Editing a nanobody against a DUF1858 domain-containing protein

Target sequence: MTTAQITKDTKLREVLERWPETAEVLARFFGEGCFTCPGAMIETIEFAATMHSLPVEKLLEELNAAIKQPGQSE

Starting design: QVQLQESGGGLVQAGGSLRLSCAASGSDSPPFLWGWYRQAPGKQRELVAVIIINFELYADSVKGRFTISRDNAKNTVYLQMDSLRPEDTAVYYCNAWDLSDGVDEYWGQGTQVTVSS

The predicted pose of the binder on its target:
Amino acid sequence: MTTAQITKDTKLREVLERWPETAEVLARFFGEGCFTCPGAMIETIEFAATMHSLPVEKLLEELNAAIKQPGQSE
Amino acid sequence: QVQLQESGGGLVQAGGSLRLSCAASGSDSPPFLWGWYRQAPGKQRELVAVIIINFELYADSVKGRFTISRDNAKNTVYLQMDSLRPEDTAVYYCNAWDLSDGVDEYWGQGTQVTVSS
Repeated sequence: MTTAQITKDTKLREVLERWPETAEVLARFFGEGCFTCPGAMIETIEFAATMHSLPVEKLLEELNAAIKQPGQSE
Repeated sequence: QVQLQESGGGLVQAGGSLRLSCAASGSDSPPFLWGWYRQAPGKQRELVAVIIINFELYADSVKGRFTISRDNAKNTVYLQMDSLRPEDTAVYYCNAWDLSDGVDEYWGQGTQVTVSS
């Protein structure tokens, strides 16, 4: 069974801590302002995306795609 | 209680280089994220570069010309600016996030960079 590592309930802080390369995806969806509002880091992806009227499912798809290429065998 | 202090700004001719520094005081922990932003008169502040742990992200307008780096032992971030253009003229601000006790964001007071033709 393959389970997505980033889900709607994952907090943005965890995403950036574990996979800093996702910063590029987050900037595309949220705009450059996402790096000037650290309070969002304690929010889930679903909450943050909803507050910005962003498509949660598309955001999750792109975040999980960005982390599929670590240096490890998967 | 964390304070950020930028330095290294000044007047430079187009095509020249400057290196900005931003040192953090009042904390023993390296910031999670460092950023450089700039604001020209009458414009909104815009992102220049961010370094998150070891990942670097640049605005398209500065890619290939600017380099962000960090020295955790000195609690300092740098912005090396090469091939400067008059449109790079702005006040440059450093920004840092500290996640050790929740989420804290800090801003410096800014340093002026002026690029003359």

The starting design was a 117-residue nanobody that lay against a mostly helical face of the DUF1858 domain-containing protein. All structures and binding outcomes here came from computation, with nothing measured. Residues are numbered sequentially along each chain, not by an antibody scheme.

The binder's CDR1 touched target L16, E17 and F35, while CDR2 covered E17, P20, E21, A23, E24 and F35. CDR3 reached target R13, E17, F35, T36, P38 and M41. The framework took part too, with binder Y37, L47 and W107 meeting target E32, F35 and T36.

1. F32Y in CDR1, with W97L and L99N in CDR3, was predicted to come out behind the starting design. Binder F32 had rested on target L16 and E17, W97 on F35, P38 and M41, and L99 on R13 and E17. The variant had no reliable pose. Several hydrophobic contacts were altered at once, so no single edit could be blamed.

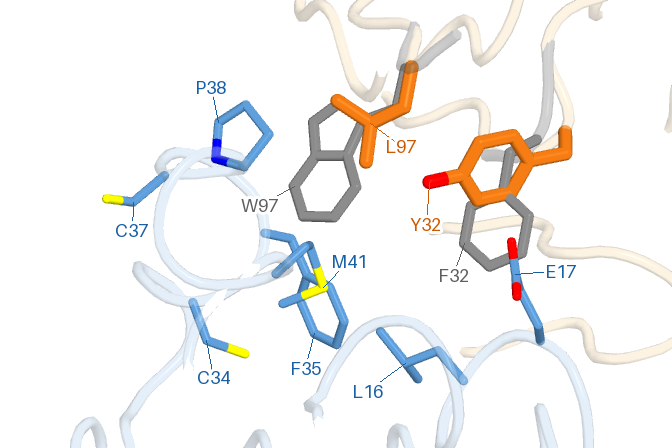
W97L and F32Y laid onto the earlier pose near target L16, E17, F35, P38 and M41, with old side chains gray, new ones orange and target residues blue. The close-ups each come from a single predicted structure, whose polar contacts are dashed; the discussion ignores those that don't recur across predictions.

2. With F55Y in CDR2, the modelled hold on the target was about unchanged. The tyrosine kept the contacts with target P20 and E21, reached A23 and E24, and hydrogen-bonded to E24, while binder L99 lost touch with E17. A hydroxyl suits this acidic patch, but an exposed hydrogen bond competes with water and may add little. The starting design stayed.

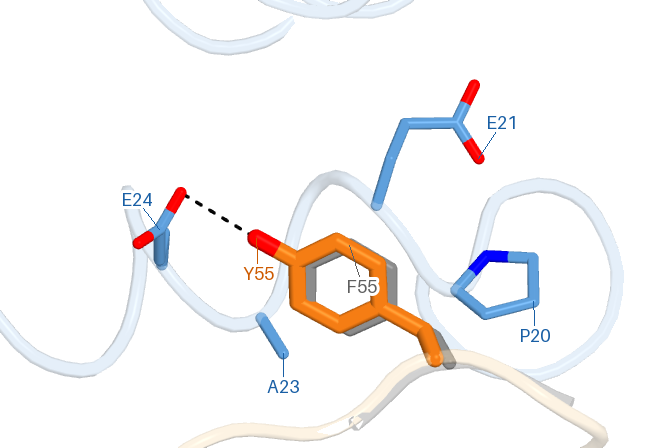
F55Y beside target P20, E21, A23 and E24.

3. D104Y in CDR3 left an equally good predicted binder, near enough, and was not kept. Neither side chain made steady contact with the target.

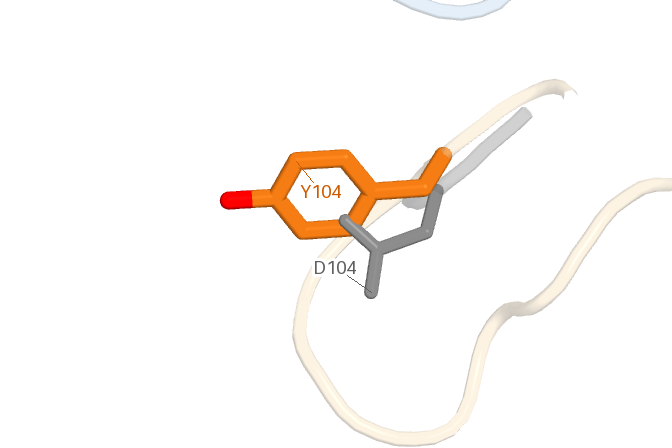
D104Y, with no target residue close enough to be drawn.

4. F55Y, W97L and G102D together were predicted to come out ahead of the starting design, and all were carried forward. Y55 again hydrogen-bonded to target E24. L97 kept P38 and M41 but gave up the tryptophan's packing and backbone hydrogen bond with F35. G102 had grazed target R13, whereas D102 made no steady contact. Since F55Y alone had been neutral, the gain probably involved the CDR3 edits.

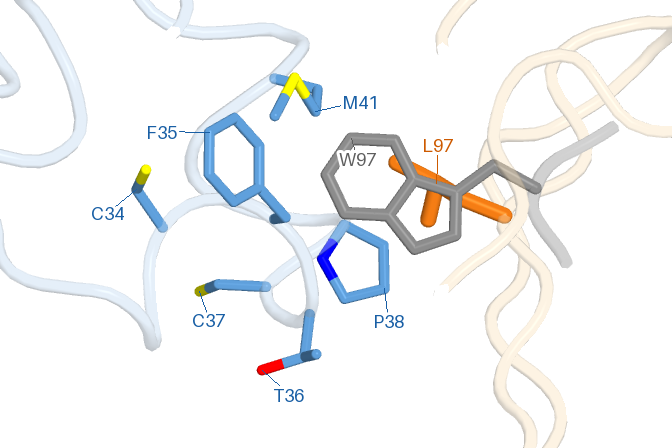
W97L near target F35, P38 and M41.

5. With Y55D and L57E in CDR2, the predicted hold loosened greatly, and no dependable pose remained. Y55 had covered target P20, E21 and E24, and L57 had lain on A23, E24 and F35. The edits likely removed hydrophobic cover while bringing negative charge close to the target's glutamates.

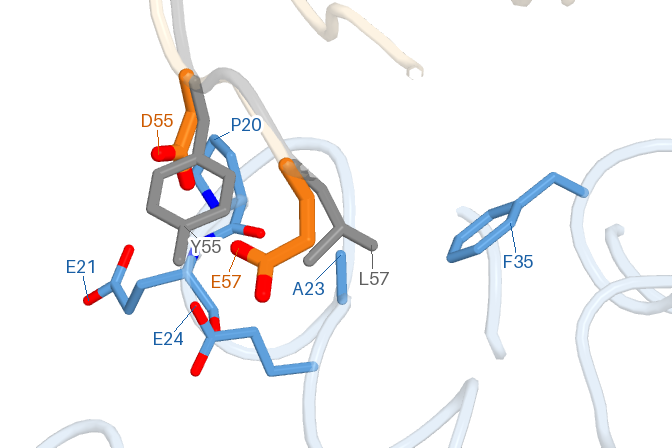
L57E and Y55D laid onto the earlier pose near target P20, E21, A23, E24 and F35.

6. Y55N and L99Y left a far weaker predicted binder, which could not be placed with confidence. Asparagine lacks the broad ring that had covered target P20, and tyrosine may have been too bulky where L99 met target R13 through packing and a backbone hydrogen bond. Either could have been responsible.

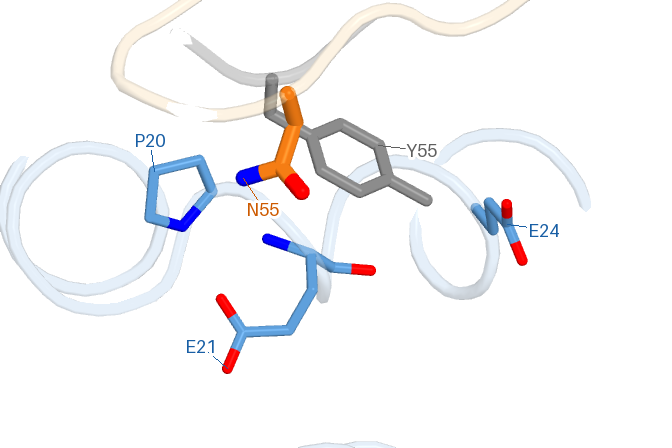
Y55N laid onto the earlier pose beside target P20, E21 and E24.

7. L97W, restoring the original residue, was expected to fall behind the best design so far. The tryptophan added target F35 and C37 to P38 and M41, and binder S100 gained a backbone hydrogen bond to R13, though binder L57 lost A23. This single edit showed that leucine was preferred here despite touching less. The larger ring may have shifted how the binder sat.

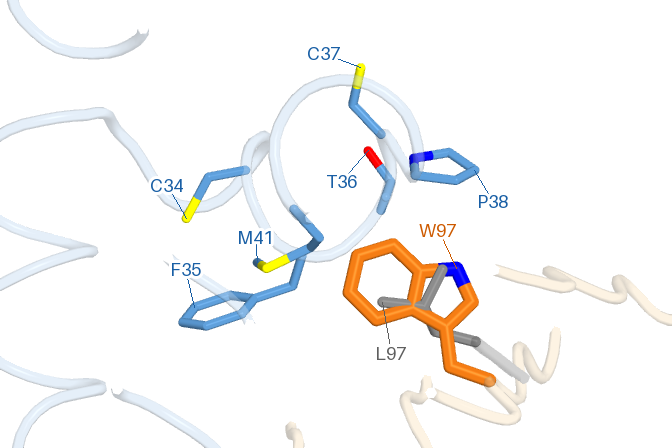
L97W near target F35, C37, P38 and M41.

8. With Y55F and L57G in CDR2 and N95L in CDR3, the computed hold loosened sharply and the pose became uncertain. Phenylalanine had served about as well as tyrosine at 55, so suspicion fell on the other edits. Glycine removed the side chain covering target A23, E24 and F35, and leucine replaced a polar residue that had only brushed F35 and T36.

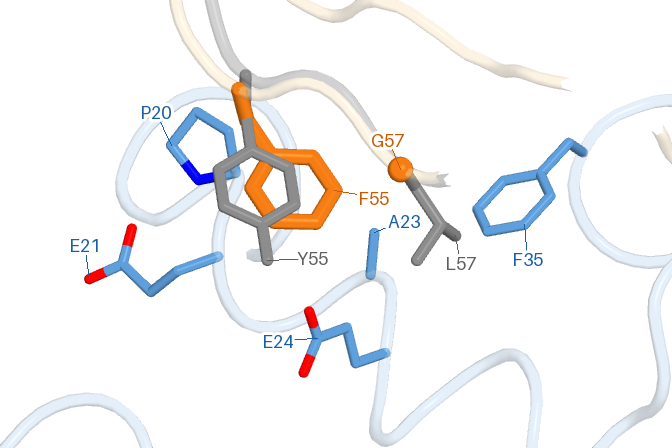
Y55F and L57G laid onto the earlier pose near target P20, E21, A23, E24 and F35.

9. V103A and E105A in CDR3 left a stronger predicted binder, and both were kept. Each alanine still touched target P38, although 103 let go of I42 and 105 of T36. Binder N95 now packed against T36 and L99 against P38, while L97 lost M41. Smaller side chains, or the removal of a charge, may have let the loop settle around the target's proline.

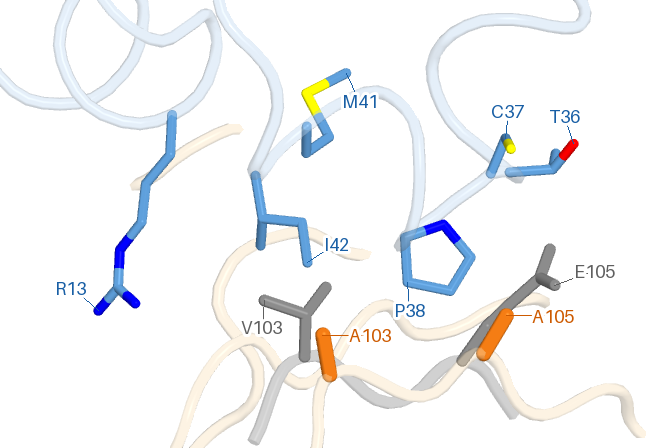
V103A and E105A near target T36, P38 and I42.

10. I52V in CDR2 was predicted to finish about level with the best design so far and was not adopted. The shorter side chain kept target P20 but lost L16 and F35. Binder I53 picked up P20 and Y55 picked up E24, perhaps compensating.

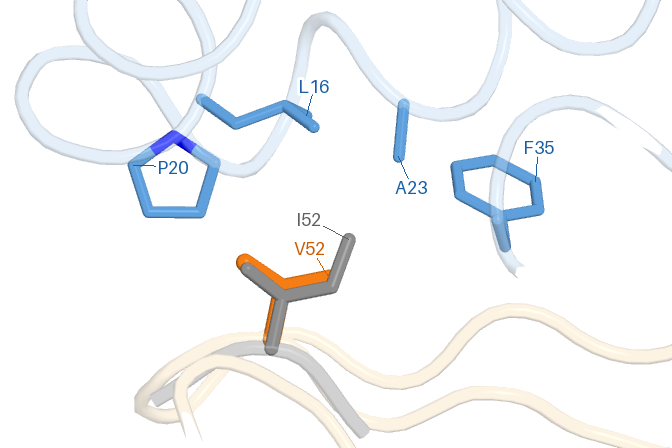
I52V near target L16, P20 and F35.

11. With I53R in CDR2, the modelled hold tightened, and the edit was carried forward. Isoleucine had packed against target E17, whereas arginine made a hydrogen bond to that residue's backbone. Binder I52 lost F35. A positive charge plausibly suited a surface bearing E17, E21 and E24, although no salt bridge appeared.

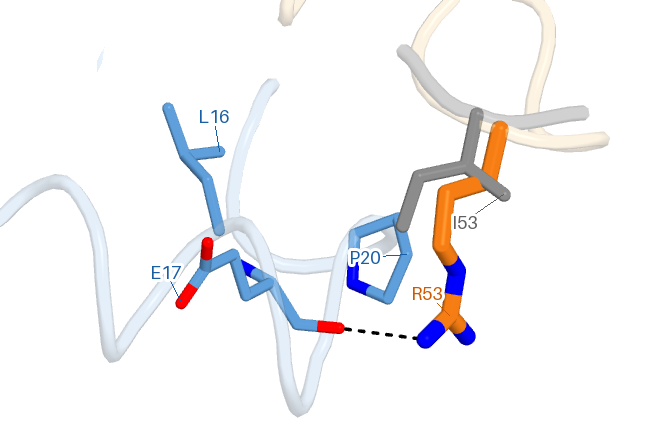
I53R beside target L16, E17 and P20.

12. F32Y and L97Y left a much weaker predicted binder with no trustworthy pose. Binder F32 had lain against target R13, L16 and E17, and L97 against P38 and M41. A large ring at 97 had already done worse than leucine, and F32Y had been part of the setback in trial 1. Either hydroxyl might have been poorly accommodated.

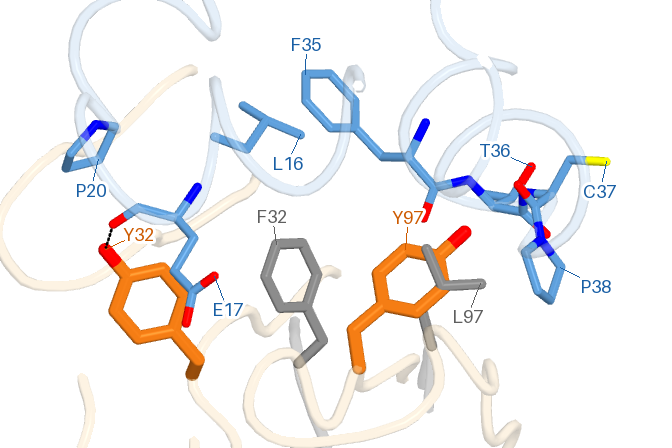
L97Y and F32Y near target L16, E17, F35 and P38.

13. D104Y, tried on the current design, was predicted to come out roughly level with it and was not kept. Aspartate and tyrosine alike only skimmed target P38.

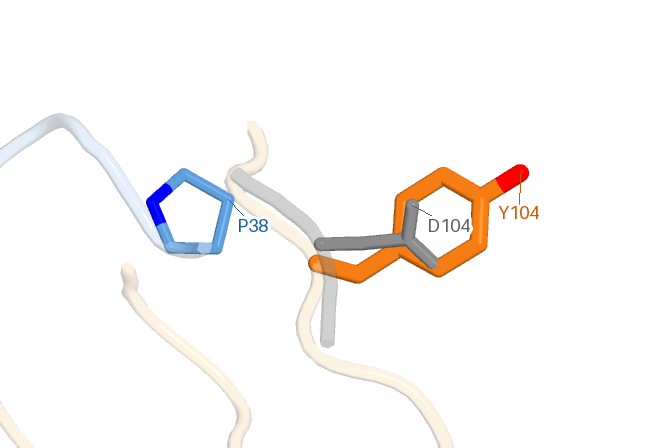
D104Y near target P38.

14. With L33F, Y55D and L97G, one in each CDR, the expected hold loosened greatly and no convincing pose emerged. L33 had touched target F35, Y55 had covered P20, E21 and A23, and L97 had met P38 and M41. Crowding at 33, an acid facing target E21 and a gap at 97 were all plausible causes.

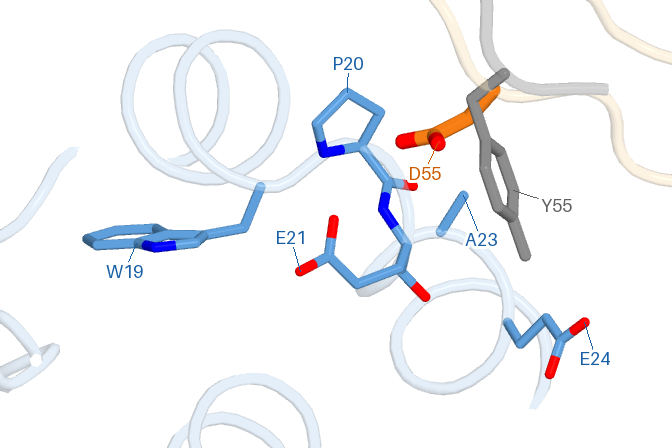
Y55D laid onto the earlier pose near target P20, E21, A23 and E24.

15. I52V, D98W and D104Y left a stronger predicted binder, and all were retained. V52 kept target P20 and lost L16, position 98 had no steady contact before or after, and 104 still just grazed P38. The backbone hydrogen bond to target R13 passed from binder L99 to S100. L99 also traded P38 for E17, and binder F32 lost R13. I52V and D104Y had each been neutral alone, but D98W was never isolated, so the gain could not be assigned. Reshaping of CDR3 or the loss of negative charge may have helped.

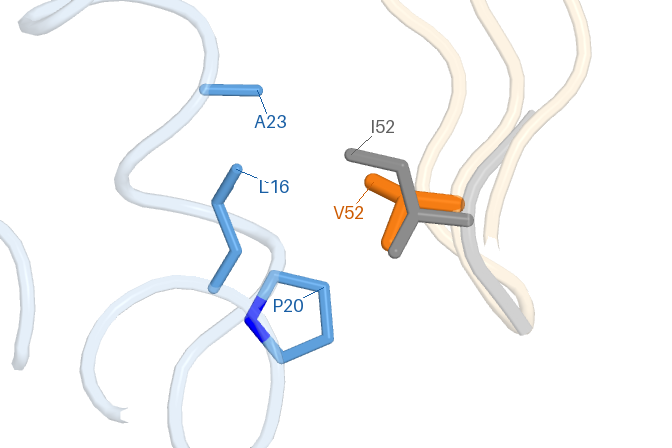
I52V near target L16, P20 and A23.

16. E56L in CDR2 was predicted to come out ahead of the best design so far and was kept. Neither residue touched the target steadily, so contacts did not explain the gain. Removing an acid from a loop facing target glutamates may have eased repulsion.

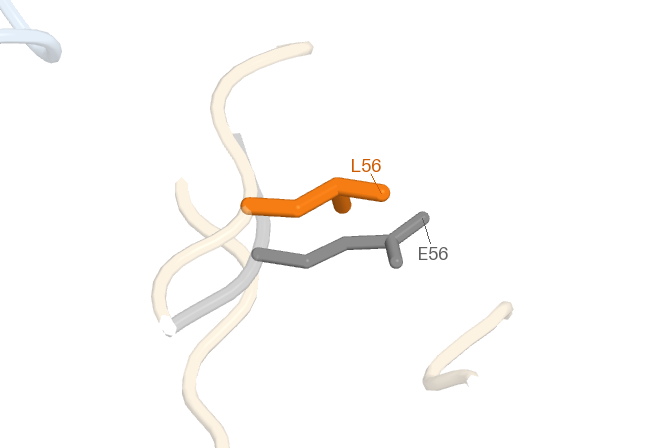
E56L, with no target residue close enough to be drawn.

17. With V52I, L97F and Y104F, the computed hold loosened markedly. Position 52 still met target P20, and 104 stayed at the edge of P38. F97 added P38 to M41, but binder Y37 lost target E32, N95 lost T36 and L99 lost M41. As in trial 7, a ring at 97 may have displaced other contacts, though it was not tested alone here.

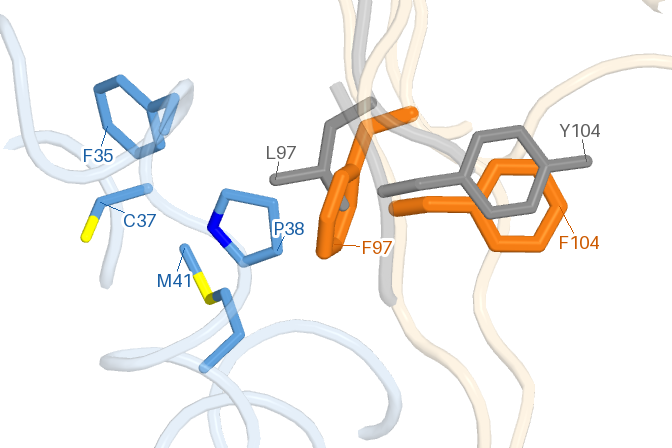
L97F and Y104F near target F35, C37, P38 and M41.

18. Y104R left a far weaker predicted binder without a reliable pose. The tyrosine had hardly touched target P38, so lost contacts did not account for this. Aspartate and tyrosine had both been tolerated, suggesting that arginine's charge or reach disturbed CDR3 or its approach to the target.

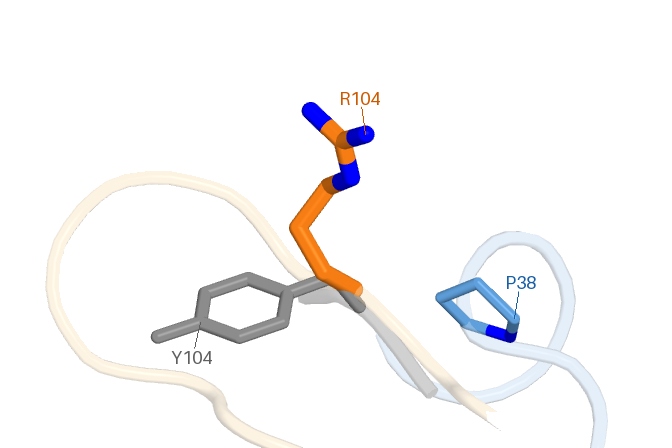
Y104R near target P38.

The best design overall came from trial 16. It carried I52V, I53R, F55Y, E56L, W97L, D98W, G102D, V103A, D104Y and E105A, had a confidently modelled interface, and was predicted to bind far better than the starting design.

Final design: QVQLQESGGGLVQAGGSLRLSCAASGSDSPPFLWGWYRQAPGKQRELVAVIVRNYLLYADSVKGRFTISRDNAKNTVYLQMDSLRPEDTAVYYCNALWLSDDAYAYWGQGTQVTVSS

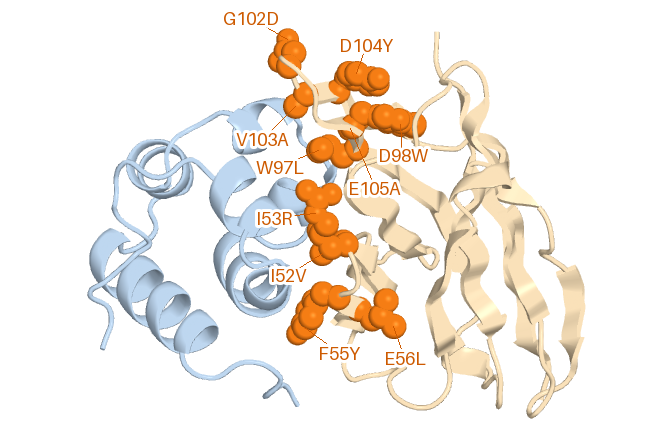
The whole final complex, with the target pale blue, the binder pale orange and side chains that differ from the start shown as orange spheres.

The predictions favored hydrophobic cover of target F35 by binder L33, L47, V50 and L57, and of target L16 and E17 by F32. Around target P20 they favored valine or isoleucine at 52 and an aromatic ring at 55. Near the target's glutamates, arginine at 53 and leucine in place of the acid at 56 each helped, although R53 ended up packing on P20 without its earlier hydrogen bond.

Around target M41 and P38, the models preferred modest side chains: leucine at 97 and the alanine pair at 103 and 105. Binder L99 and the backbone of S100 held target R13. Binder Y37, N95 and W107 met target T36, and framework R45 formed a salt bridge with target E32.

The predictions argued most directly against tryptophan at 97 and arginine at 104. Other rings or glycine at 97, small polar residues at 55, replacements for L57 or L99, and F32Y also accompanied predicted losses, but only in combination with other edits, so those warnings are less certain.